Engineer: The target is an F5/8 type C domain-containing protein from Pocillopora, possibly just one domain of it.

Target sequence: MSVRLHLSVSISGAESPKAQVPSAWKAVLFFDSQITASSVYNDNLAARNARLHFKGSENPLKRAGWVPKGKTTNQWLQVDLQQTTRVIGIATQGRHDQGQWVTKYKLQYGDDGLSFRVYKRNGDISDTVFPGNKDRDTVVYHDLNPLIYVRYVRVLPMEWRETIAMRIELYSC

Starting nanobody, numbered sequentially like the target: QVQLVETGGGLVQPGGSLRLSCTASGFDVYYYAMTWYRQAPGKQRELVAVIFGGGDTTNYTDSVRGRFTISRDNTKNMVYLQMNSLKPEDTAVYYCNVGYGDSWGQGTQVTVSS

This is the structural model for those sequences.
């Protein structure tokens, strides 16, 4: 259980600005059992490993992200927030320990974990496709405007580098 | 090749119990979300229960919560739906699926009637 800190990283040599989530965003805390998926590649790449900033471990062996069984667009990573929650943002990373990441994704959401609606911006007929990651560890974030007020959120990978792999965080006010 | 075969349906009185079985081949049920759906005459197919891969997390539609239990036996590569306290409203054809898939077998008929 736990939600990793909002990442604010300073690189000593460059002093350049870091990609980070807005300071008003509060990470939504969730337990391992709240993160599930359409499939998992093996126990070392389970849905519960898809936590932003998780870097893996050797004892016990855990790899740094979620990877599904197949490289298809019908895969998803799901968070059960356990109560209706105002969700205002999402952040993603690729897999820390290998060069694998999702480059585009959609979101679905719902109240019962069974029926889902696809996220769309106000007035759009088409599903929103969020730009994803371009490397292993750089955080990419997006505000949700409109925000959603739901219990269940799914991330649906649409395009990827090498294979589907990701870590995520959801944010509230 | 992926195959799912549902068995265990039948006629039962209200308040009775049935256990449905789903025999899977071509993949290991442990790693996938596995689901039961049902379709009553004249209604759309609805998701009833899910068990998620890599663990024992489950979810249920509200009308069956507390009465139905989804489970799996990874050594036999089977998924089960234990249905207790059956009601006439549970009458339907029940289908097993991998994930929230869209390929359907013949299913197994459950009829709850006096």

Analyst: Every structure and effect described here comes from a computed model of the interface, with nothing measured.

Engineer: The first trial is Y31→L in the binder's CDR1. Y31 rests against target V40, N42 and K69, and its backbone hydrogen-bonds to that of V40. If this variant were made, would it lose grip on the target?

Analyst: Yes, its predicted grip would loosen greatly. Leucine keeps the backbone bond and the K69 contact but no longer packs against V40 or N42. The broad tyrosine ring probably covers this patch better.

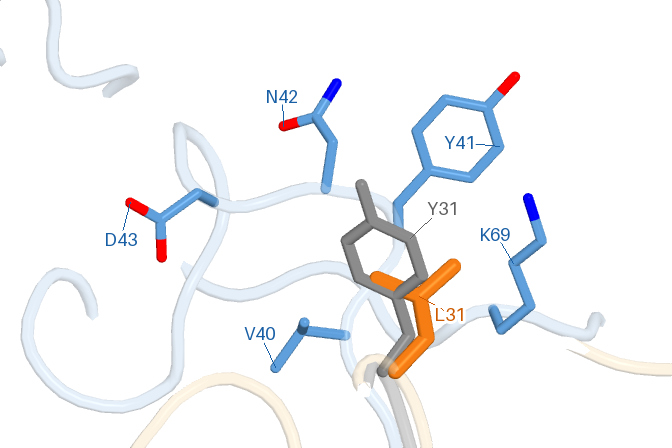
Y31→L, with the old side chain in gray, the new one in orange, and target V40, Y41, N42, D43 and K69 in blue. These views use one predicted model apiece and draw its polar contacts as dashes; the text goes by what most predictions agree on, which may be fewer bonds.

Engineer: In the binder's CDR2, F52 lies against target T36 and W76. Will F52→K let the binder engage the target more strongly?

Analyst: No, far less strongly, the prediction says. The variant cannot be placed reliably, so its contacts are unknown. A flexible, charged lysine is plausibly a poor substitute for a ring beside tryptophan.

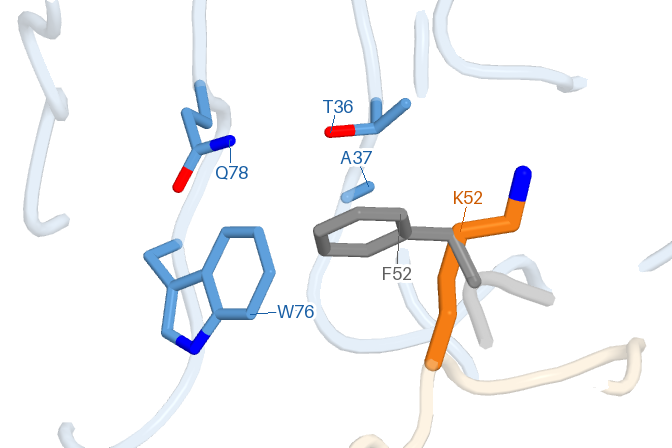
F52→K, with target T36, A37, W76 and Q78.

Engineer: Binder T57, also in CDR2, touches target T36. Would the T57→E variant bind less well than the incumbent, which is still the starting design?

Analyst: Yes, it is expected to bind much less well. Glutamate keeps T36 and also reaches S33 in a target helix, so the contacts don't explain the drop. Its length or charge may be unwelcome.

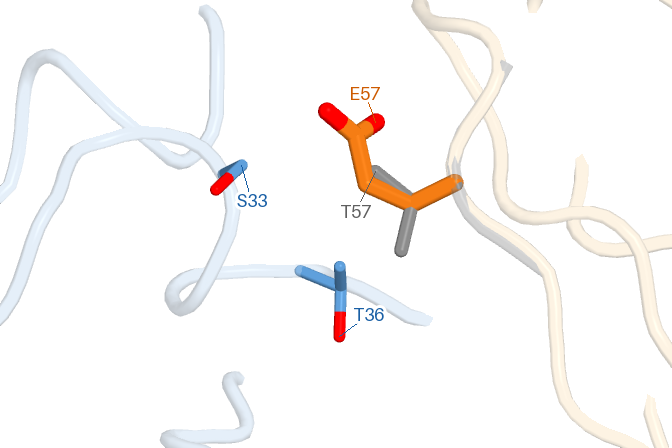
T57→E, with target S33 and T36.

Engineer: N59 in the binder's CDR2 hydrogen-bonds to the backbone of target D112. With N59→P, is binding tightened or loosened?

Analyst: Sharply loosened in the prediction, with no trustworthy arrangement of the complex. Proline cannot donate a hydrogen bond and restricts the backbone, and either could be responsible.

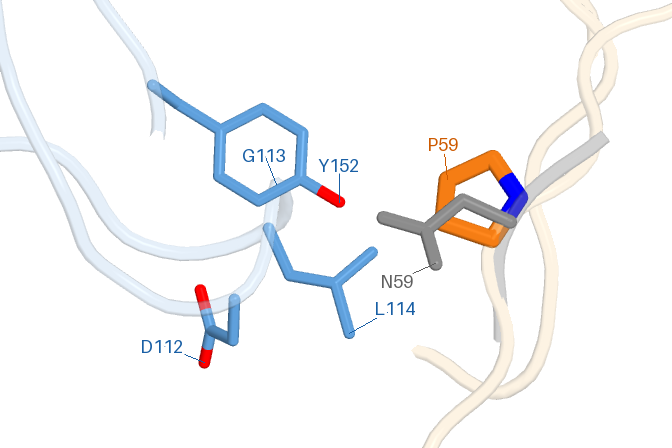
N59→P, with target D112, G113, L114 and Y152.

Engineer: Binder Y30 in CDR1 leans on target D43 and hydrogen-bonds to it. If the Y30→K variant were made, would it lose grip?

Analyst: No, its modelled grip stays about the same, and the edit is not kept. Lysine forms a salt bridge with D43, apparently an even trade for what tyrosine offers.

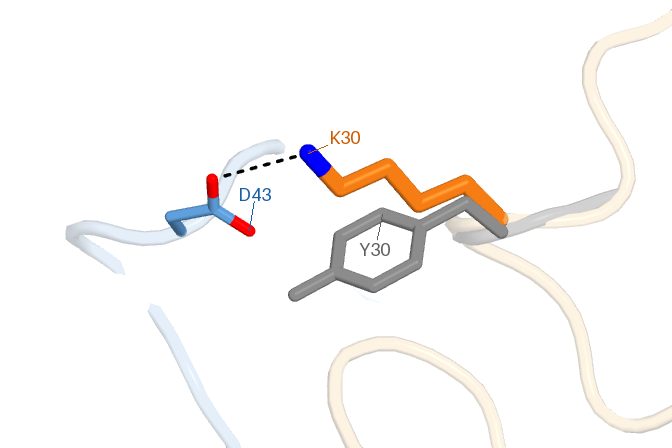
Y30→K, with target D43.

Engineer: Back to binder Y31, which covers target V40, N42 and K69. Will Y31→S let the binder engage more strongly?

Analyst: No, less strongly, as modelled. Serine retains the backbone bond to V40 but packs only against K69. Elsewhere, binder G53 gains a backbone hydrogen bond with target A37. The missing ring is the likely cost, though the penalty is milder than with leucine.

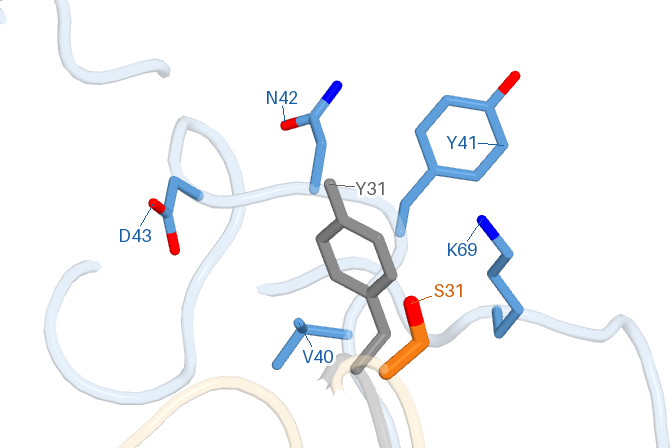
Y31→S, with target V40, Y41, N42, D43 and K69.

Engineer: Y30→R replaces the binder tyrosine that bonds to target D43. Would this variant bind less well than the incumbent?

Analyst: No, it is predicted to bind about as well, so Y30 stays. Arginine makes a salt bridge with D43, and binder T57 gains a hydrogen bond to the backbone of target S33. The aspartate seems equally suited by a hydroxyl or a positive charge.

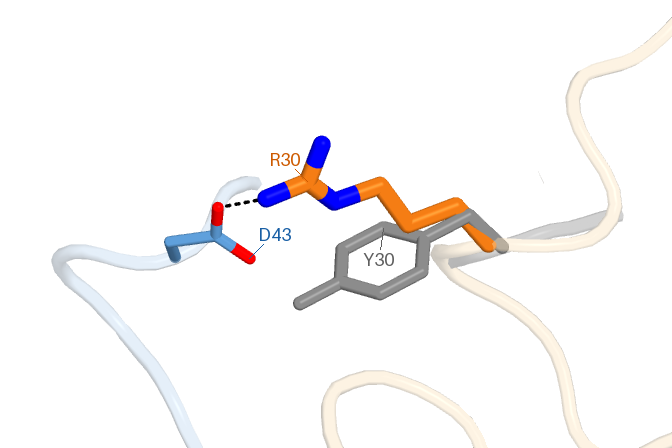
Y30→R, with target D43.

Engineer: Binder A33 in CDR1 sits against target S38 and W76, pairing backbone to backbone with S38. With A33→S, is binding tightened or loosened?

Analyst: Loosened, going by the prediction. Serine keeps those contacts and adds a hydrogen bond to the backbone of target A37. Perhaps that bond does not repay the cost of stripping water from a hydroxyl beside W76.

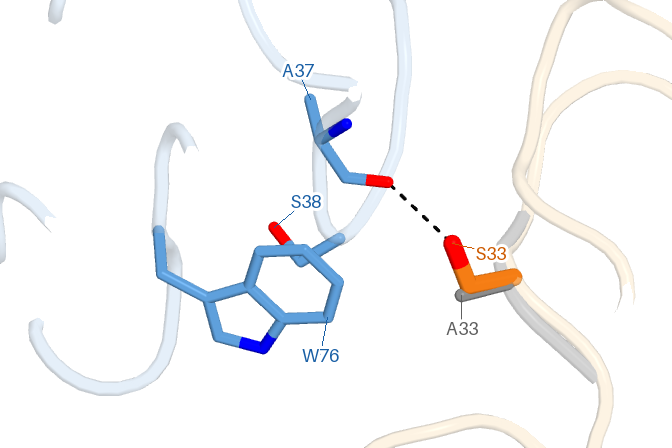
A33→S, with target A37, S38 and W76.

Engineer: Y31→M puts a flexible side chain where the binder's ring meets target V40, N42 and K69. If this variant were made, would it lose grip?

Analyst: Yes, its computed grip would loosen a great deal. Methionine preserves the backbone bond and the packing with V40 and N42, but loses K69. A greasy chain apparently cannot stand in for the flat ring.

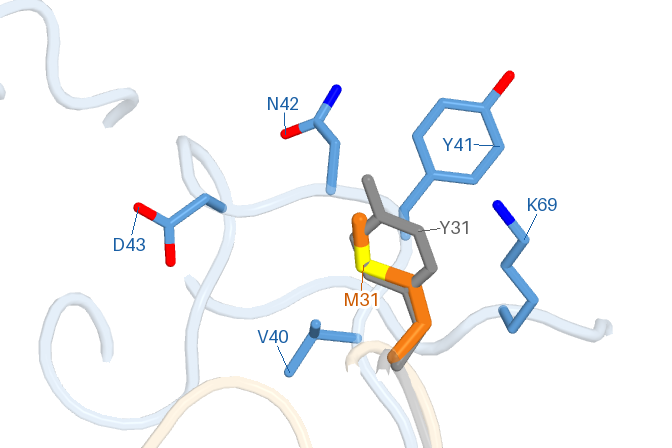
Y31→M, with target V40, Y41, N42, D43 and K69.

Engineer: Binder A33 has just a methyl side chain where it meets target S38 and W76. Will A33→Y let the binder engage more strongly?

Analyst: No, far less strongly in the model. Tyrosine touches the same residues and keeps the backbone bond, but the binder shifts on the target. That suggests too little room for a ring.

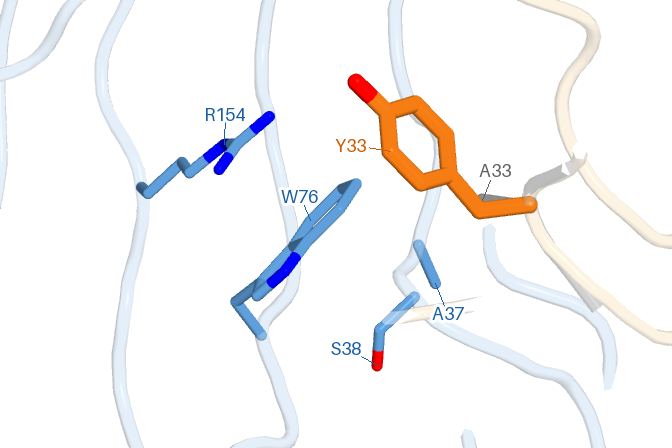
A33→Y, with target A37, S38, W76 and R154.

Engineer: Y31→I brings a branched side chain to the binder position facing target V40, N42 and K69. Would it bind less well than the incumbent?

Analyst: Yes, much less well, by prediction. Isoleucine holds the backbone bond, V40 and K69 but drops N42, and binder A33 loses touch with target W76. Binder G53 and T57 gain hydrogen bonds to the target backbone at A37 and S33 respectively, which seemingly cannot make up for the ring.

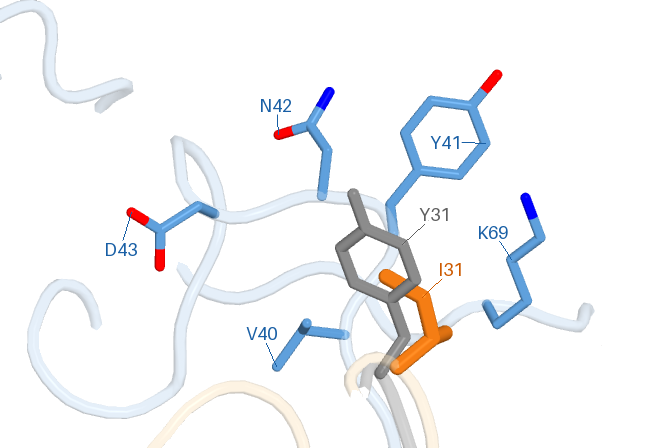
Y31→I, with target V40, Y41, N42, D43 and K69.

Engineer: Binder T57 rests on target T36. With T57→F, is binding tightened or loosened?

Analyst: Greatly loosened, by the look of the model. Phenylalanine touches target S33 as well as T36, just as glutamate does. Since such different side chains both fare badly, I infer that the position prefers the compact shape of threonine.

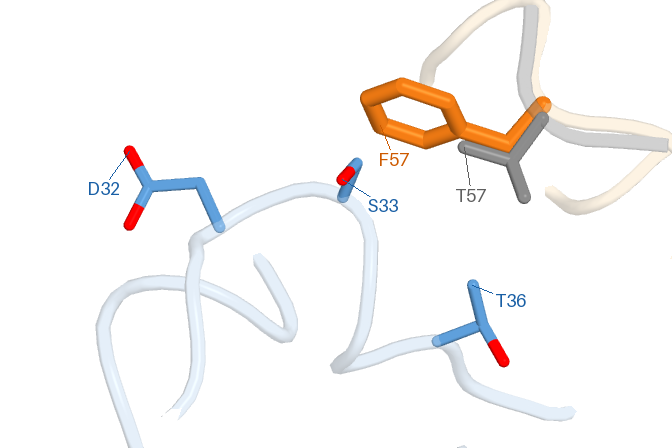
T57→F, with target D32, S33 and T36.

Engineer: F52→Y adds a hydroxyl to the binder ring lying on target T36 and W76. If this variant were made, would it lose grip?

Analyst: No, its predicted grip would tighten, and it becomes the incumbent. Tyrosine keeps T36 and W76 while touching and hydrogen-bonding to target Q78, and binder N59 now meets target L114. The gain probably comes from reaching a polar partner without giving up aromatic packing.

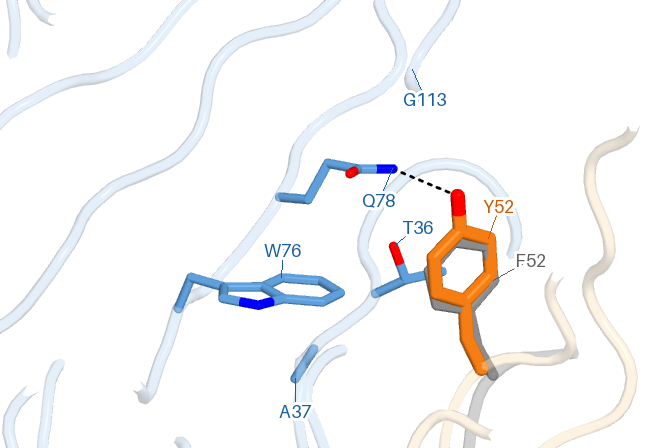
F52→Y, with target T36, A37, W76, Q78 and G113.

Engineer: With Y52 carried forward, neighbouring G53 in CDR2 only grazes target A37 and V40. Will G53→A let the binder engage more strongly?

Analyst: Yes, more strongly, as computed, so this edit joins F52→Y in the incumbent. Alanine settles against target S39 and V40. Its methyl likely fills a small gap and may also steady the loop.

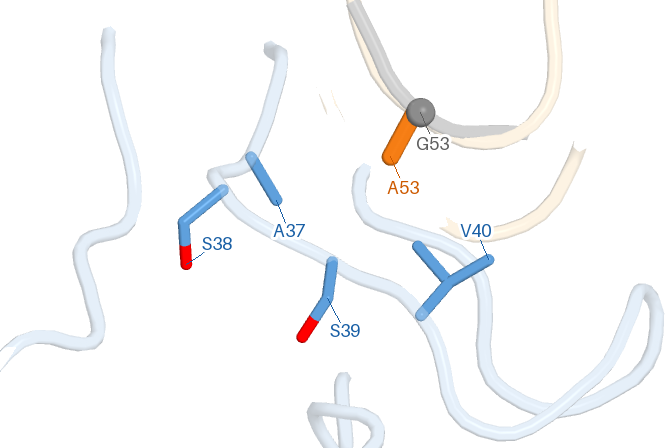
G53→A, with target A37, S38, S39 and V40.

Engineer: Binder D28 in CDR1 has no lasting contact with the target. Would the D28→T variant bind less well than the incumbent?

Analyst: No, it is expected to bind about as well, and D28 stays. Threonine finds no consistent partner either, which is presumably why removing the charge matters little.

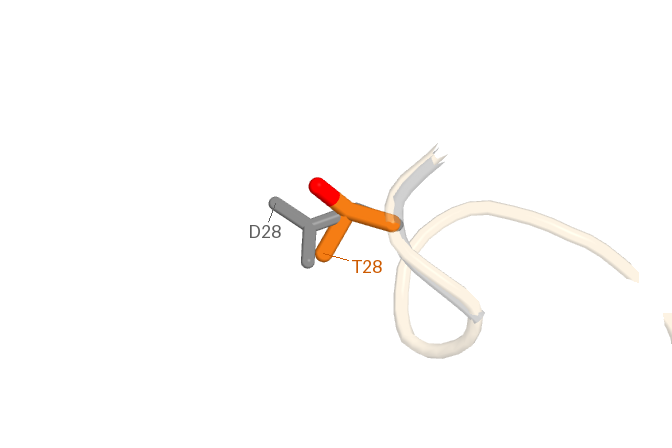
D28→T, with no target residue close enough to be drawn.

Engineer: Binder Y32 in CDR1 lies along target S39 and K69. With Y32→W, is binding tightened or loosened?

Analyst: Seemingly neither, in the prediction, so the incumbent stands. Tryptophan meets the same residues, suggesting that either ring serves and the extra surface adds little.

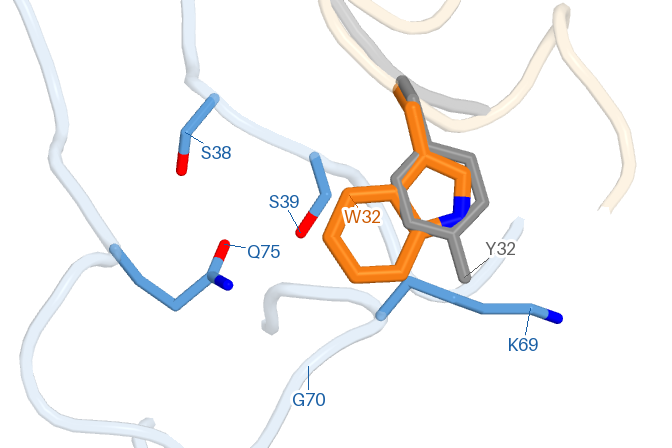
Y32→W, with target S38, S39, K69, G70 and Q75.

Engineer: Binder Y52 contacts target T36, W76 and Q78, with a hydrogen bond to Q78. If the Y52→L variant were made, would it lose grip?

Analyst: Yes, its modelled grip would loosen severely. Leucine touches only T36, and binder T57 loses its own contact with that residue. Together with the lysine result, this points to a need for an aromatic ring against W76.

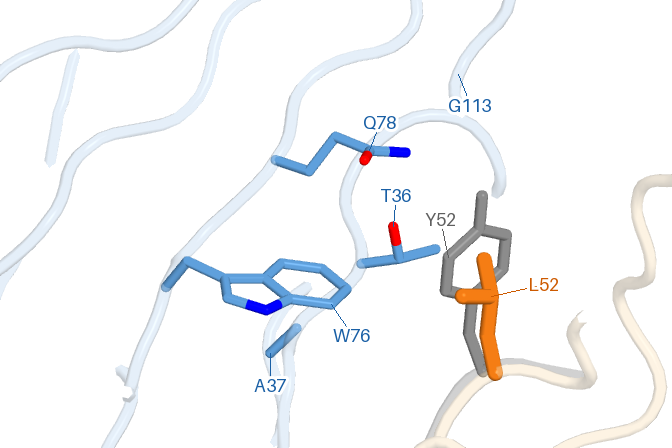
Y52→L, with target T36, A37, W76, Q78 and G113.

Engineer: Which design comes out best overall?

Analyst: The one carrying F52→Y + G53→A. It is predicted to bind better than the start, and its interface is modelled with confidence.

Final sequence: QVQLVETGGGLVQPGGSLRLSCTASGFDVYYYAMTWYRQAPGKQRELVAVIYAGGDTTNYTDSVRGRFTISRDNTKNMVYLQMNSLKPEDTAVYYCNVGYGDSWGQGTQVTVSS

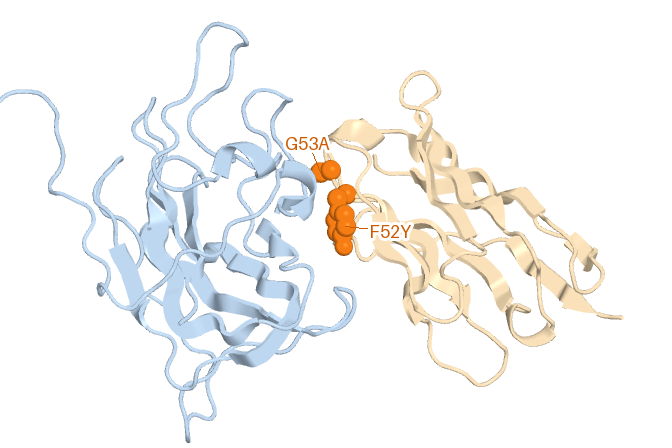
The whole final complex, with the target in pale blue, the binder in pale orange, and the side chains from F52→Y + G53→A as orange spheres.

Engineer: What does this target want from a binder?

Analyst: The predictions favor a CDR1 whose backbone pairs with target V40 and S38 through binder positions 31 and 33. They prefer tyrosine at 31, against target N42 and K69, and alanine at 33, beside target W76. In CDR2 they favor an aromatic ring at 52, best of those tried a tyrosine that reaches target Q78, along with alanine at 53, threonine at 57 and asparagine rather than proline at 59.

Binder position 30 accepts tyrosine, lysine or arginine opposite target D43, position 32 takes tyrosine or tryptophan, and 28 seems to matter little. In the final design, binder framework L47 meets target L114, while CDR3 Y100 meets target S38, N74 and Q75 instead of its starting partners W76, G113 and R154. No trial edits either, so their preferences are unknown.

The predictions argue against nonaromatic replacements at binder 31 or 52, a hydroxyl or bulk at 33, and larger side chains at 57. An added contact alone is no assurance of better predicted binding: the favored edits are small additions that preserve the existing fit.